The target was the copper-sensing transcriptional repressor CsoR from the Microgenomates group, possibly just one domain of it: MKNPDKLQKSIIHRFKIASGHLKKVIRMVEAGDYCIDIVHQSLAVQAALKKADQLVLKNHLDTCVSDSIKKGEGKKAIAEIMEVLEKT

The starting design was an 85-residue minibinder: DKLSRRLLKKATMTILRFMLLALDNGLEELALNGGPEAMKAVEKGDYKEIANIFREAAKYFKSPESIAKINEYIEEIEELAELAQ

Backbone model:
């Protein structure tokens, strides 16, 4: 993370919200809540994490890939981001 | 939301493909300048600006294969612009 301003704070905030939401999912399982409701909440956590991951990769692209291109390593750096981004 | 995540993912992937295409064609400046400019436009939600960046870049590609690919990326971005409205 190279730019700690708005983007970094937004990323941290998204991960913190997802963490609290996952703790709620754990409590739902412990309480014996309806399984479909539990899965819906778990899917929401997964979506929040995927969004956070996309923002991390965007920040990496904005800050580190230019240096890689200048060093002749740009294709490798871009392919690495593409591989991870596809999984988000 | 889910739409916003899909738009970000698709736009970013298309910009990365554009940068790879530029590098594969020896157009390092397009990757270094055009890529970051397009990513700033994604942050602003200005998909028409991304398409314009690609259209200006298209003037530098010479092979029929690379021209076909950049036109495909432009079309893909224009579809995202319609979804974002």
């Amino acid at each position: 993370m190279k730019n700690p301003d708005k983007l970094q704070k937004s990323i941290i905030h998204r991960f913190k919200i997802a963490s609290g939401h996952l703790k709620k999912v754990i409590r739902m399982v412990e309480a014996g809540d309806y399984c479909i409701d539990i899965v819906h909440q778990s899917l929401a956590v997964q979506a929040a994490l995927k969004k956070a991951d996309q923002l991390v990769l965007k920040n990496h692209l904005d800050t580190c890939v230019s240096d890689s291109i200048k060093k002749g390593e740009g294709k490798k750096a871009i392919a690495e981001i593409m591989e991870v981004l596809e999984k988000t | 939301d889910k739409l916003s995540r899909r738009l970000l993912k698709k736009a970013t992937m298309t910009i990365l493909r554009f940068m790879l295409l530029a590098l594969d064609n020896g157009l390092e400046e397009l990757a270094l300048n055009g890529g970051p400019e397009a990513m700033k436009a994604v942050e602003k939600g200005d998909y028409k600006e991304i398409a314009n960046i690609f259209r200006e870049a298209a003037k530098y590609f010479k092979s029929p294969e690379s021209i076909a690919k950049i036109n495909e990326y432009i079309e893909e971005i224009e579809e995202l612009a319609e979804l974002a409205q």

The site was a mostly helical surface running from target Lys50 to Thr88. It had a hydrophobic patch formed by Leu61, Ile69, Ile78, Ile81, Met82 and Leu85, alongside charged residues including Lys58, Lys70, Lys75 and Glu86. The binder laid its first helix across the patch, from Arg5 to Asp24, while its second helix met the stretch from target Lys58 to Lys70.

All structures here were computed, and each change was judged by how a model rated the predicted interface, with nothing measured. Every round modified the binder and was compared with the baseline, the best design up to that point.

## Round 1: Met19Asp

Binder Met19, in the first helix, rested against target Ile78. Replacing it with aspartate caused a large decrease in predicted affinity, and the starting design remained the baseline.

The model could not place the variant reliably, so there were no new contacts to read. The likely problem was a short, charged side chain beside a hydrophobic surface, where a carboxylate would lose water without gaining a partner.

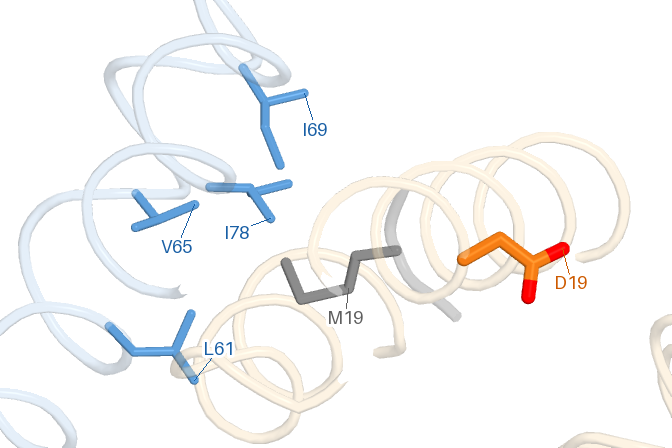
Met19Asp is overlaid on the earlier design's pose near target Leu61, Val65, Ile69 and Ile78, with the old side chain gray, the new one orange and target residues blue. Throughout, dashed lines are the polar contacts of just the one model drawn; the text follows the consensus of the predictions, so the two can differ.

## Round 2: Leu32Phe + Met39Phe

Both positions lay in the binder's second helix, where Leu32 touched target Ser66, Ile69 and Lys70, and Met39 touched Lys58 and Leu61. The pair was predicted to diminish binding sharply and was dropped.

No trustworthy complex emerged. A rigid ring may have been hard to accommodate where an aliphatic chain had fitted, but either phenylalanine could have been responsible.

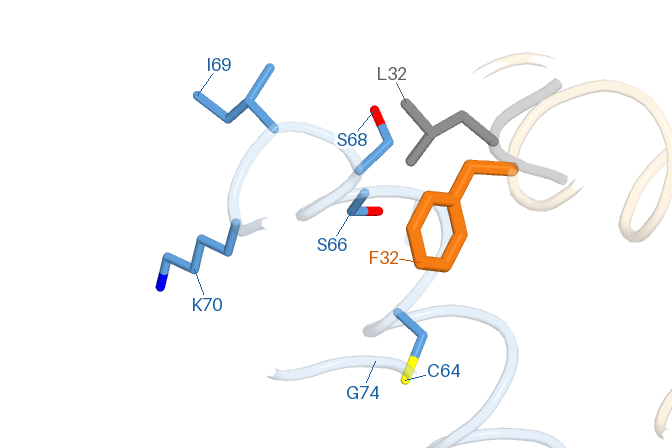
Leu32Phe is shown with target residues including Ser66, Ile69 and Lys70.

## Round 3: Thr12Leu + Glu43Asp

Thr12 in the first helix contacted target Leu85, while Glu43 in the second lay against target Lys58 and formed a salt bridge with it. Predicted affinity increased, and this variant became the baseline.

Leu12 reached target Lys58 as well as Leu85. Asp43 kept the salt bridge, although it sat near the like charge of target Asp62. Binder Arg5 also gained a backbone hydrogen bond to target Gln54, and binder Leu8 settled against target Lys51 and Gln54. Leucine plausibly covered more nonpolar surface than the small, polar threonine, but the two changes were not separated.

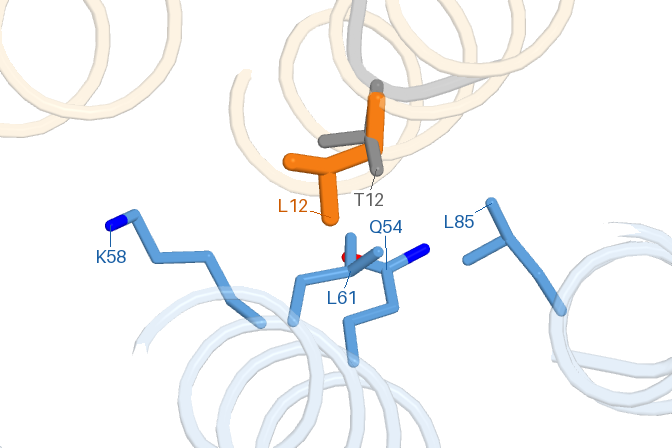
Thr12Leu is shown with target Gln54, Lys58, Leu61 and Leu85.

## Round 4: Leu32Pro + Asp43Gln

Leu32 lay against target Ser66, Ile69 and Lys70, and Asp43 paired with target Lys58. Predicted affinity fell steeply with these changes, so neither was kept.

Pro32 touched only Ile69. Gln43 still met Lys58 but could not form a salt bridge, and binder Val42 lost contact with that lysine. Proline lacks the backbone NH that a helix relies on, so local distortion, the missing charge or both could explain the result.

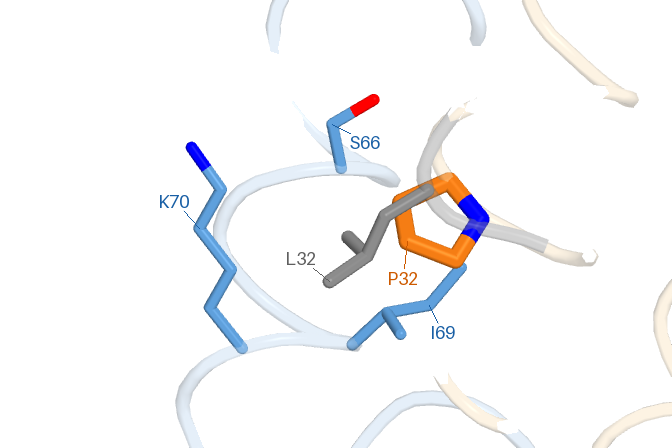
Leu32Pro is shown beside target Ser66, Ile69 and Lys70.

## Round 5: Ala31Gly + Val42Leu

In the second helix, Ala31 only grazed target Ile69, and Val42 leaned on target Lys58. Together the changes were predicted to diminish binding greatly, and the baseline stood.

The binder's position became too uncertain to assign contacts. Glycine tends to destabilize helices and the longer leucine might have crowded its neighbors, but both explanations remained conjecture.

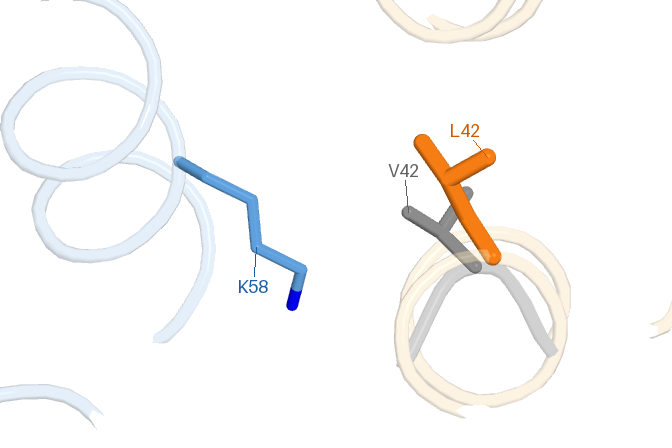
Val42Leu is overlaid on the earlier design's pose next to target Lys58.

## Round 6: Met39Val

In the baseline, binder Met39 contacted target Leu61 and made a backbone hydrogen bond with target Lys58. Valine left predicted affinity essentially unchanged and was not adopted.

Val39 touched both residues without the hydrogen bond. Binder Met19 gained contact with target Leu61, while binder Leu8 and Val42 lost target Lys51 and Lys58, respectively. A smaller aliphatic residue apparently sufficed, with gains and losses perhaps balancing.

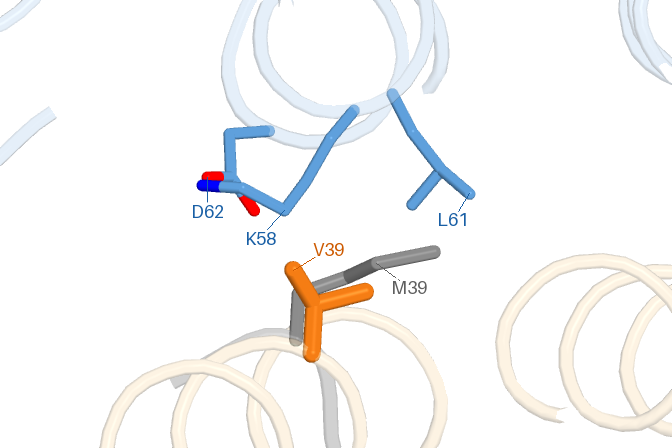
Met39Val is shown with target Lys58, Leu61 and Asp62.

## Round 7: Leu8Phe + Leu20Val

Along the first helix, Leu8 touched target Lys51 and Gln54, and Leu20 spanned target Lys75, Ile78 and Met82. Predicted affinity hardly moved, so the baseline stayed.

Phe8 lay against Gln54, Leu55 and Lys58, whereas the shorter Val20 retained only Ile78. Binder Ser4 and Arg5 lost their hydrogen bonds to target Lys51 and Gln54, and binder Met13 left target Glu86. The ring's new contacts might have offset these losses, or both changes might simply have been mild.

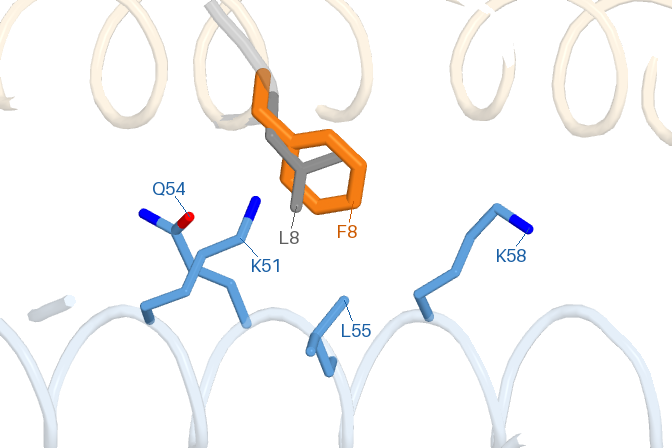
Leu8Phe is shown with target Lys51, Gln54, Leu55 and Lys58.

## Round 8: Leu12Met + Leu23Ile

Leu12 bridged target Lys58 and Leu85, while Leu23, farther along the first helix, met target Ile69, Gly74 and Lys75. The pair was predicted neither to boost nor to diminish binding appreciably, and was set aside.

Met12 added target Leu57 to its partners, Ile23 kept the same neighbors, and binder Leu8 lost target Lys51. Both swaps preserved hydrophobic character and approximate size, probably explaining the tolerance.

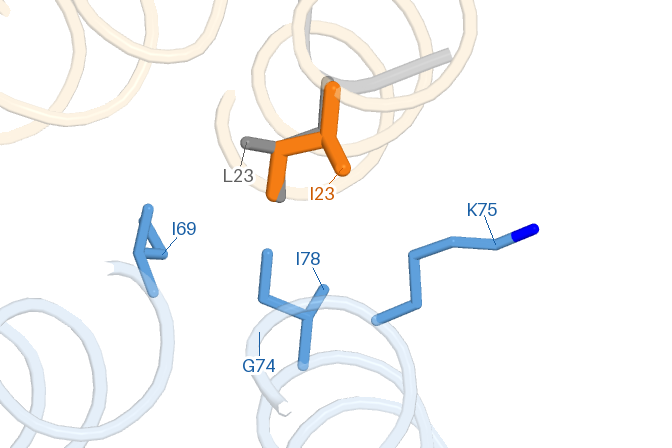
Leu23Ile is shown with target Ile69, Gly74, Lys75 and Ile78.

## Round 9: Leu23Tyr + Lys44His

Leu23 sat against target Ile69, Gly74 and Lys75, whereas Lys44 in the second helix had no consistent target partner. Predicted affinity decreased, and the changes were discarded.

Tyr23 held only Lys75, and His44 likewise found no steady partner. Binder Leu32 lost target Ser66 and Lys70, and binder Met13 lost target Glu86. Tyrosine was the likelier cause, its ring perhaps too bulky for this spot, though it was not tested alone.

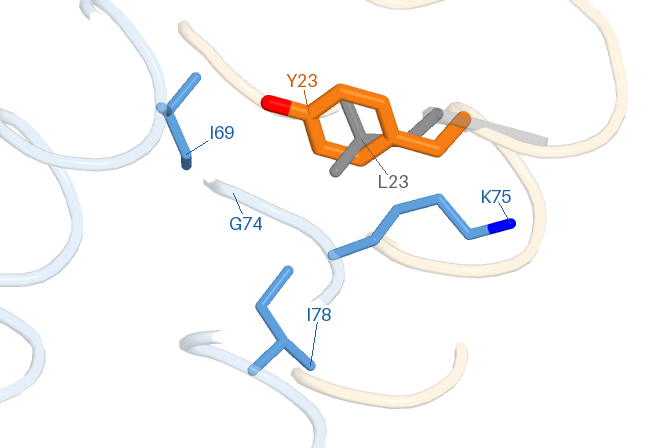
Leu23Tyr is shown with target Ile69, Gly74, Lys75 and Ile78.

## Round 10: Met39Leu

Binder Met39 still had its contact with target Leu61 and its backbone hydrogen bond with target Lys58. Leucine here was predicted to boost binding, and it joined Leu12 and Asp43 in the new baseline.

Leu39 preserved both interactions and also nestled against Lys58. It may have suited the hydrocarbon part of that lysine while being less flexible than methionine. Valine had touched the same residues without a benefit, suggesting that leucine's longer reach and the retained hydrogen bond mattered.

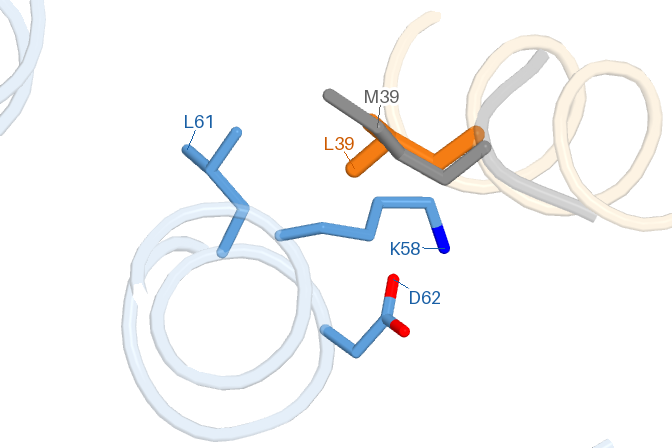
Met39Leu is shown with target Lys58, Leu61 and Asp62.

## Round 11: Leu16Ala + Asp43Tyr

Leu16 sat in the middle of the hydrophobic patch, on target Leu61, Ile78 and Met82, and Asp43 formed the salt bridge to target Lys58. A large decrease in predicted affinity followed, leaving the baseline in place.

Ala16 reached only Met82, and Tyr43 lay against target Leu7 and Lys58 with no charge to pair. Binder Leu12 and Leu39 picked up target Gln54 and Asp62, respectively. Those additions probably could not compensate for a hollowed-out center and a lost salt bridge, whose separate costs were unknown.

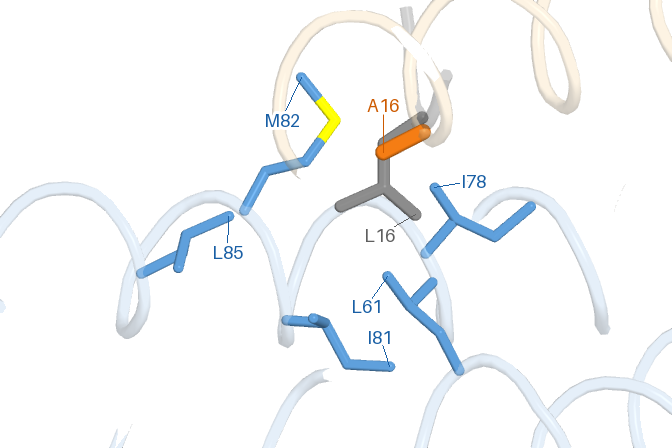
Leu16Ala is shown with target Leu61, Ile78, Ile81, Met82 and Leu85.

## Round 12: Met19Tyr + Glu28Tyr

Met19 now touched target Val65 and Ile78, and Glu28 in the second helix touched target Ile69. With both tyrosines, predicted affinity stayed about level, and neither was carried forward.

Tyr19 kept its partners and added Ile69, which Tyr28 only brushed. Compared with the aspartate in round 1, this suggested that position 19 could accept extra bulk provided it offered a largely nonpolar surface.

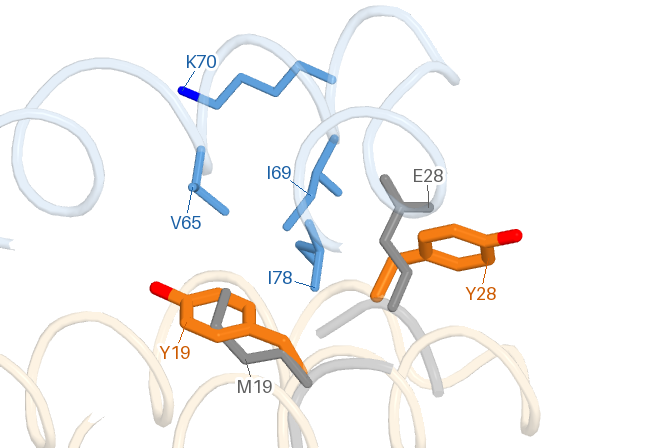
Met19Tyr + Glu28Tyr is shown with target Val65, Ile69, Lys70 and Ile78.

## Round 13: Lys9Met + Glu28Arg

Lys9 in the first helix lay along target Leu85 and Glu86 and hydrogen-bonded to the backbone of Glu86 and Thr88. Binder Glu28 contacted target Ile69. The combination was predicted to diminish binding severely and was rejected.

The model gave no dependable arrangement of the two proteins. Methionine could not reproduce lysine's side-chain hydrogen bonds, and arginine reversed a charge near a lysine-rich part of the target. Either could have contributed.

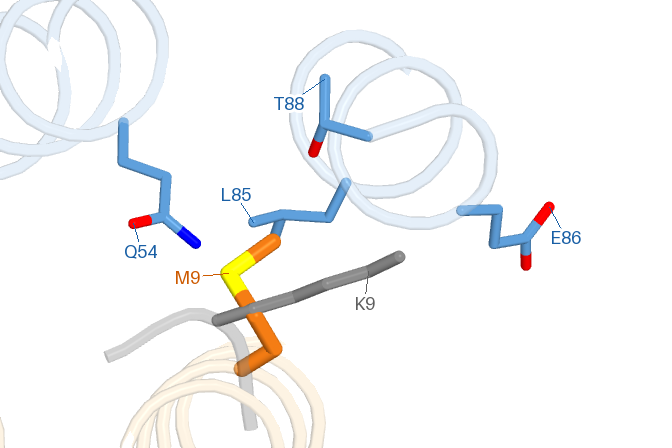
Lys9Met is shown with target Gln54, Leu85, Glu86 and Thr88.

## Round 14: Arg5Trp

Near the start of the first helix, Arg5 stretched over target Lys50, Lys51 and Gln54, with a backbone hydrogen bond to Gln54 and its charge close to that of Lys50. Tryptophan decreased predicted affinity by a wide margin and was not retained.

Trp5 kept Gln54 but otherwise turned to target Leu85 and Thr88, hydrogen-bonding to the latter. Binder Ser4 lost its hydrogen bond to target Lys51, and binder Lys9 lost its hold on target Glu86. Although binder Leu12 gained target Leu61 and Leu39 gained target Asp62, the ring seemed to disrupt a polar network worth more than the repulsion it removed.

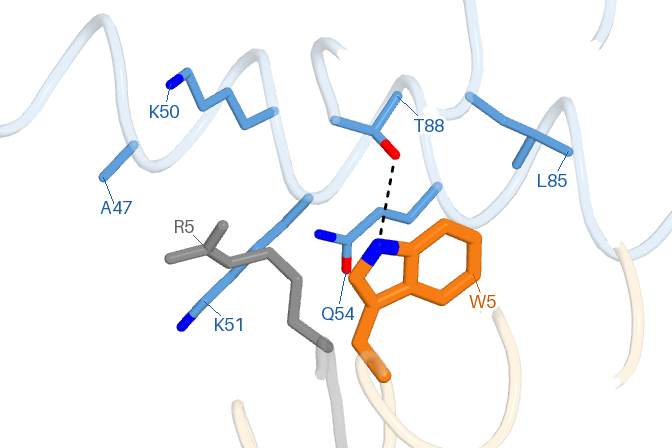
Arg5Trp is shown with target residues including Lys50, Lys51, Gln54, Leu85 and Thr88.

## Round 15: Leu32Arg

Binder Leu32 covered target Ser66, Ile69 and Lys70. Arginine made no clear difference to predicted affinity, so leucine stayed.

Arg32 kept the same partners despite bringing a positive charge close to Lys70. Its hydrocarbon stem probably stood in for leucine while its tip remained accessible to water.

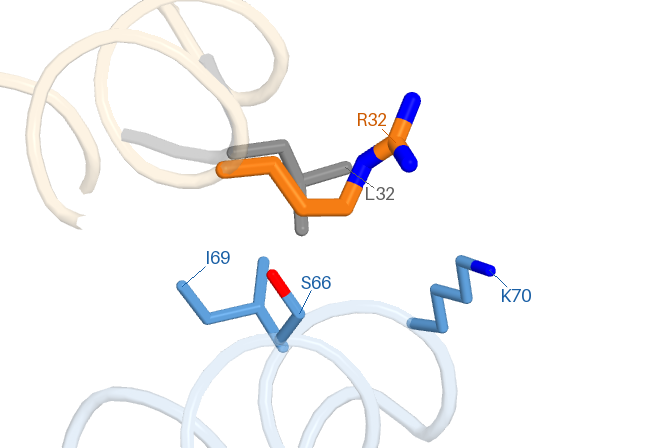
Leu32Arg is shown with target Ser66, Ile69 and Lys70.

## Round 16: Leu8Tyr + Leu32Arg

In this baseline Leu8 touched only target Gln54, while Leu32 met target Ser66, Ile69 and Lys70. Predicted affinity was much the same with both changes, and the baseline held.

Tyr8 extended to target Leu55 and Lys58. Arg32 retained its neighbors, still near the like charge of Lys70, and added a backbone hydrogen bond with Ser66. Binder Ser4 lost its hydrogen bond to target Lys51 and binder Val42 left target Lys58, possibly cancelling the gains.

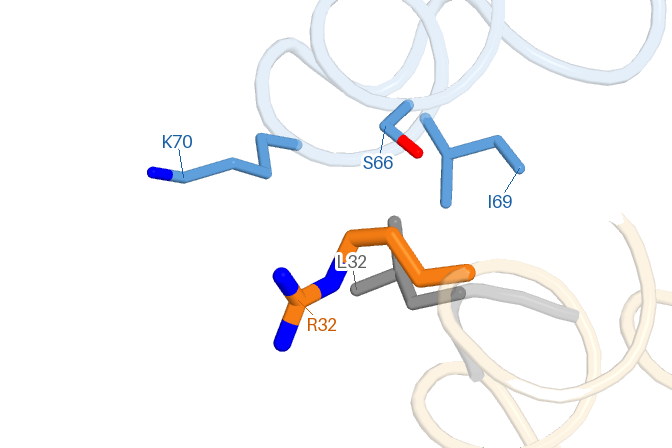
Leu32Arg is shown beside target Ser66, Ile69 and Lys70.

## Round 17: Leu8Tyr

Here Leu8, with its contact to target Gln54, was changed alone. Tyrosine was predicted to leave binding about as it was and did not enter the baseline.

Tyr8 again covered target Gln54, Leu55 and Lys58, and binder Lys9 gained contact with target Thr88. The losses at binder Ser4 and Val42 recurred, which tied them to the tyrosine. The ring appeared to trade one set of contacts for another.

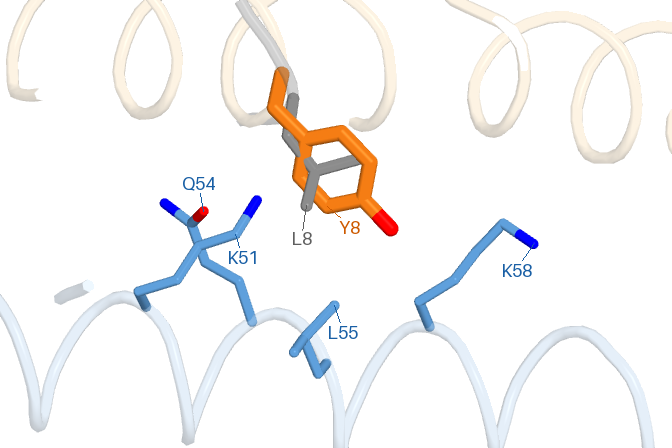
Leu8Tyr is shown with target Lys51, Gln54, Leu55 and Lys58.

## Round 18: Leu23Trp

Binder Leu23 lay against target Ile69, Gly74 and Lys75. Tryptophan was predicted to diminish binding and was dropped.

Trp23 kept those partners, but binder Glu28 lost target Ile69, and binder Leu32 lost target Ser66 and Lys70. Leu32 had suffered the same losses with Tyr23 but not with Ile23, suggesting that a large ring here pushed the second helix away from the target.

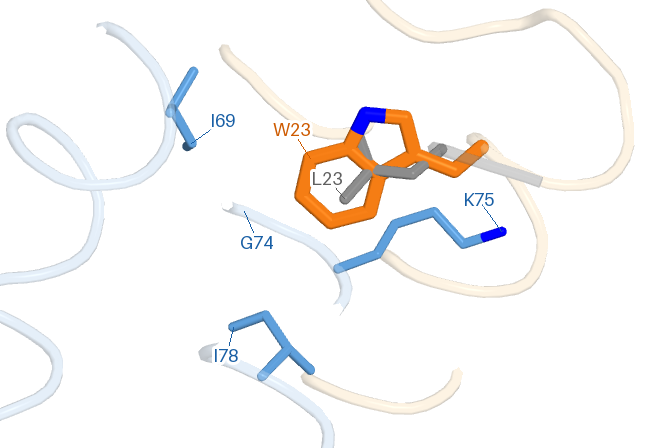
Leu23Trp is shown with target Ile69, Gly74, Lys75 and Ile78.

## Round 19: Leu8Tyr + Glu28Asp

Leu8 contacted target Gln54, and Glu28 contacted target Ile69. Predicted affinity showed no real change, and the baseline was kept.

Tyr8 made its familiar contacts with target Gln54, Leu55 and Lys58, with the same losses at binder Ser4 and Val42. The shorter Asp28 had no steady partner. Since Leu8Tyr alone had been neutral, the contact between Glu28 and Ile69 probably contributed little.

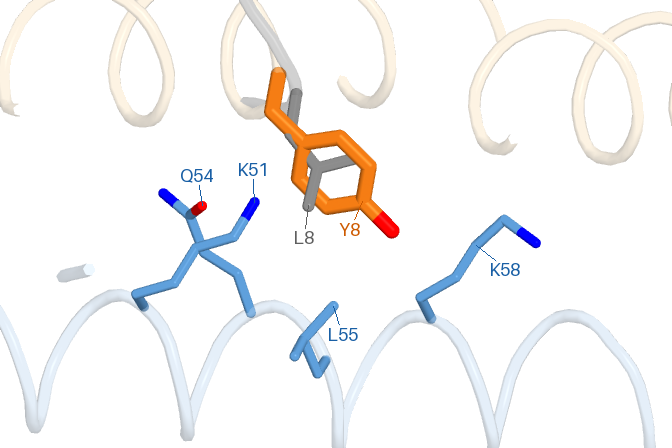
Leu8Tyr is shown beside target Lys51, Gln54, Leu55 and Lys58.

## The resulting design

The best design was the round 10 baseline, carrying Thr12Leu + Met39Leu + Glu43Asp: DKLSRRLLKKALMTILRFMLLALDNGLEELALNGGPEALKAVDKGDYKEIANIFREAAKYFKSPESIAKINEYIEEIEELAELAQ

Its predicted affinity was far higher than that of the starting design, and its interface was modelled with confidence. All three changed residues interacted with target Lys58.

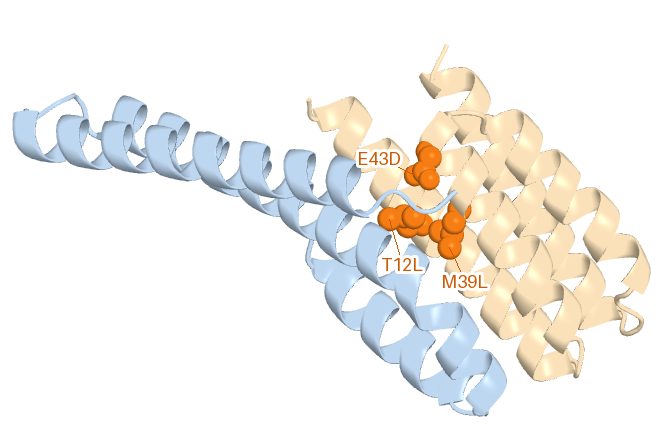
The final complex is shown with the target pale blue, the binder pale orange and the side chains that differ from the start as orange spheres.

## What this target wanted from a binder

The predictions favored a hydrophobic stripe along the binder's first helix, formed by Leu12, Met13, Leu16, Met19, Leu20 and Leu23, covering target Leu61, Val65, Ile69, Ile78, Met82 and Leu85. Position 19 accepted methionine or tyrosine but not aspartate. Position 23 suited leucine or isoleucine, and aromatic rings there were best avoided. Keeping a full-sized side chain at 16 looked prudent, though alanine was tried only alongside another change.

Around target Lys58, the favored arrangement was leucine at binder positions 12 and 39, valine at 42 and an acid at 43. Only Leu39 showed a predicted benefit on its own, and both variants that removed the acid fared badly while also carrying a second change. At the edges, the preferred design kept Arg5 across target Lys50, Lys51 and Gln54, Lys9 bonded to the backbone at the target's C-terminus, and the untested salt bridge from Asp24 to target Lys75.

Binder positions 8, 28 and 32 allowed some variety without a predicted gain. The predictions argued against tryptophan at 5 and, less directly because the changes were paired, against glycine at 31, proline at 32, phenylalanines at 32 and 39, and Lys9Met + Glu28Arg. Overall, they favored moderately sized aliphatic side chains that added contact while leaving neighboring interactions intact.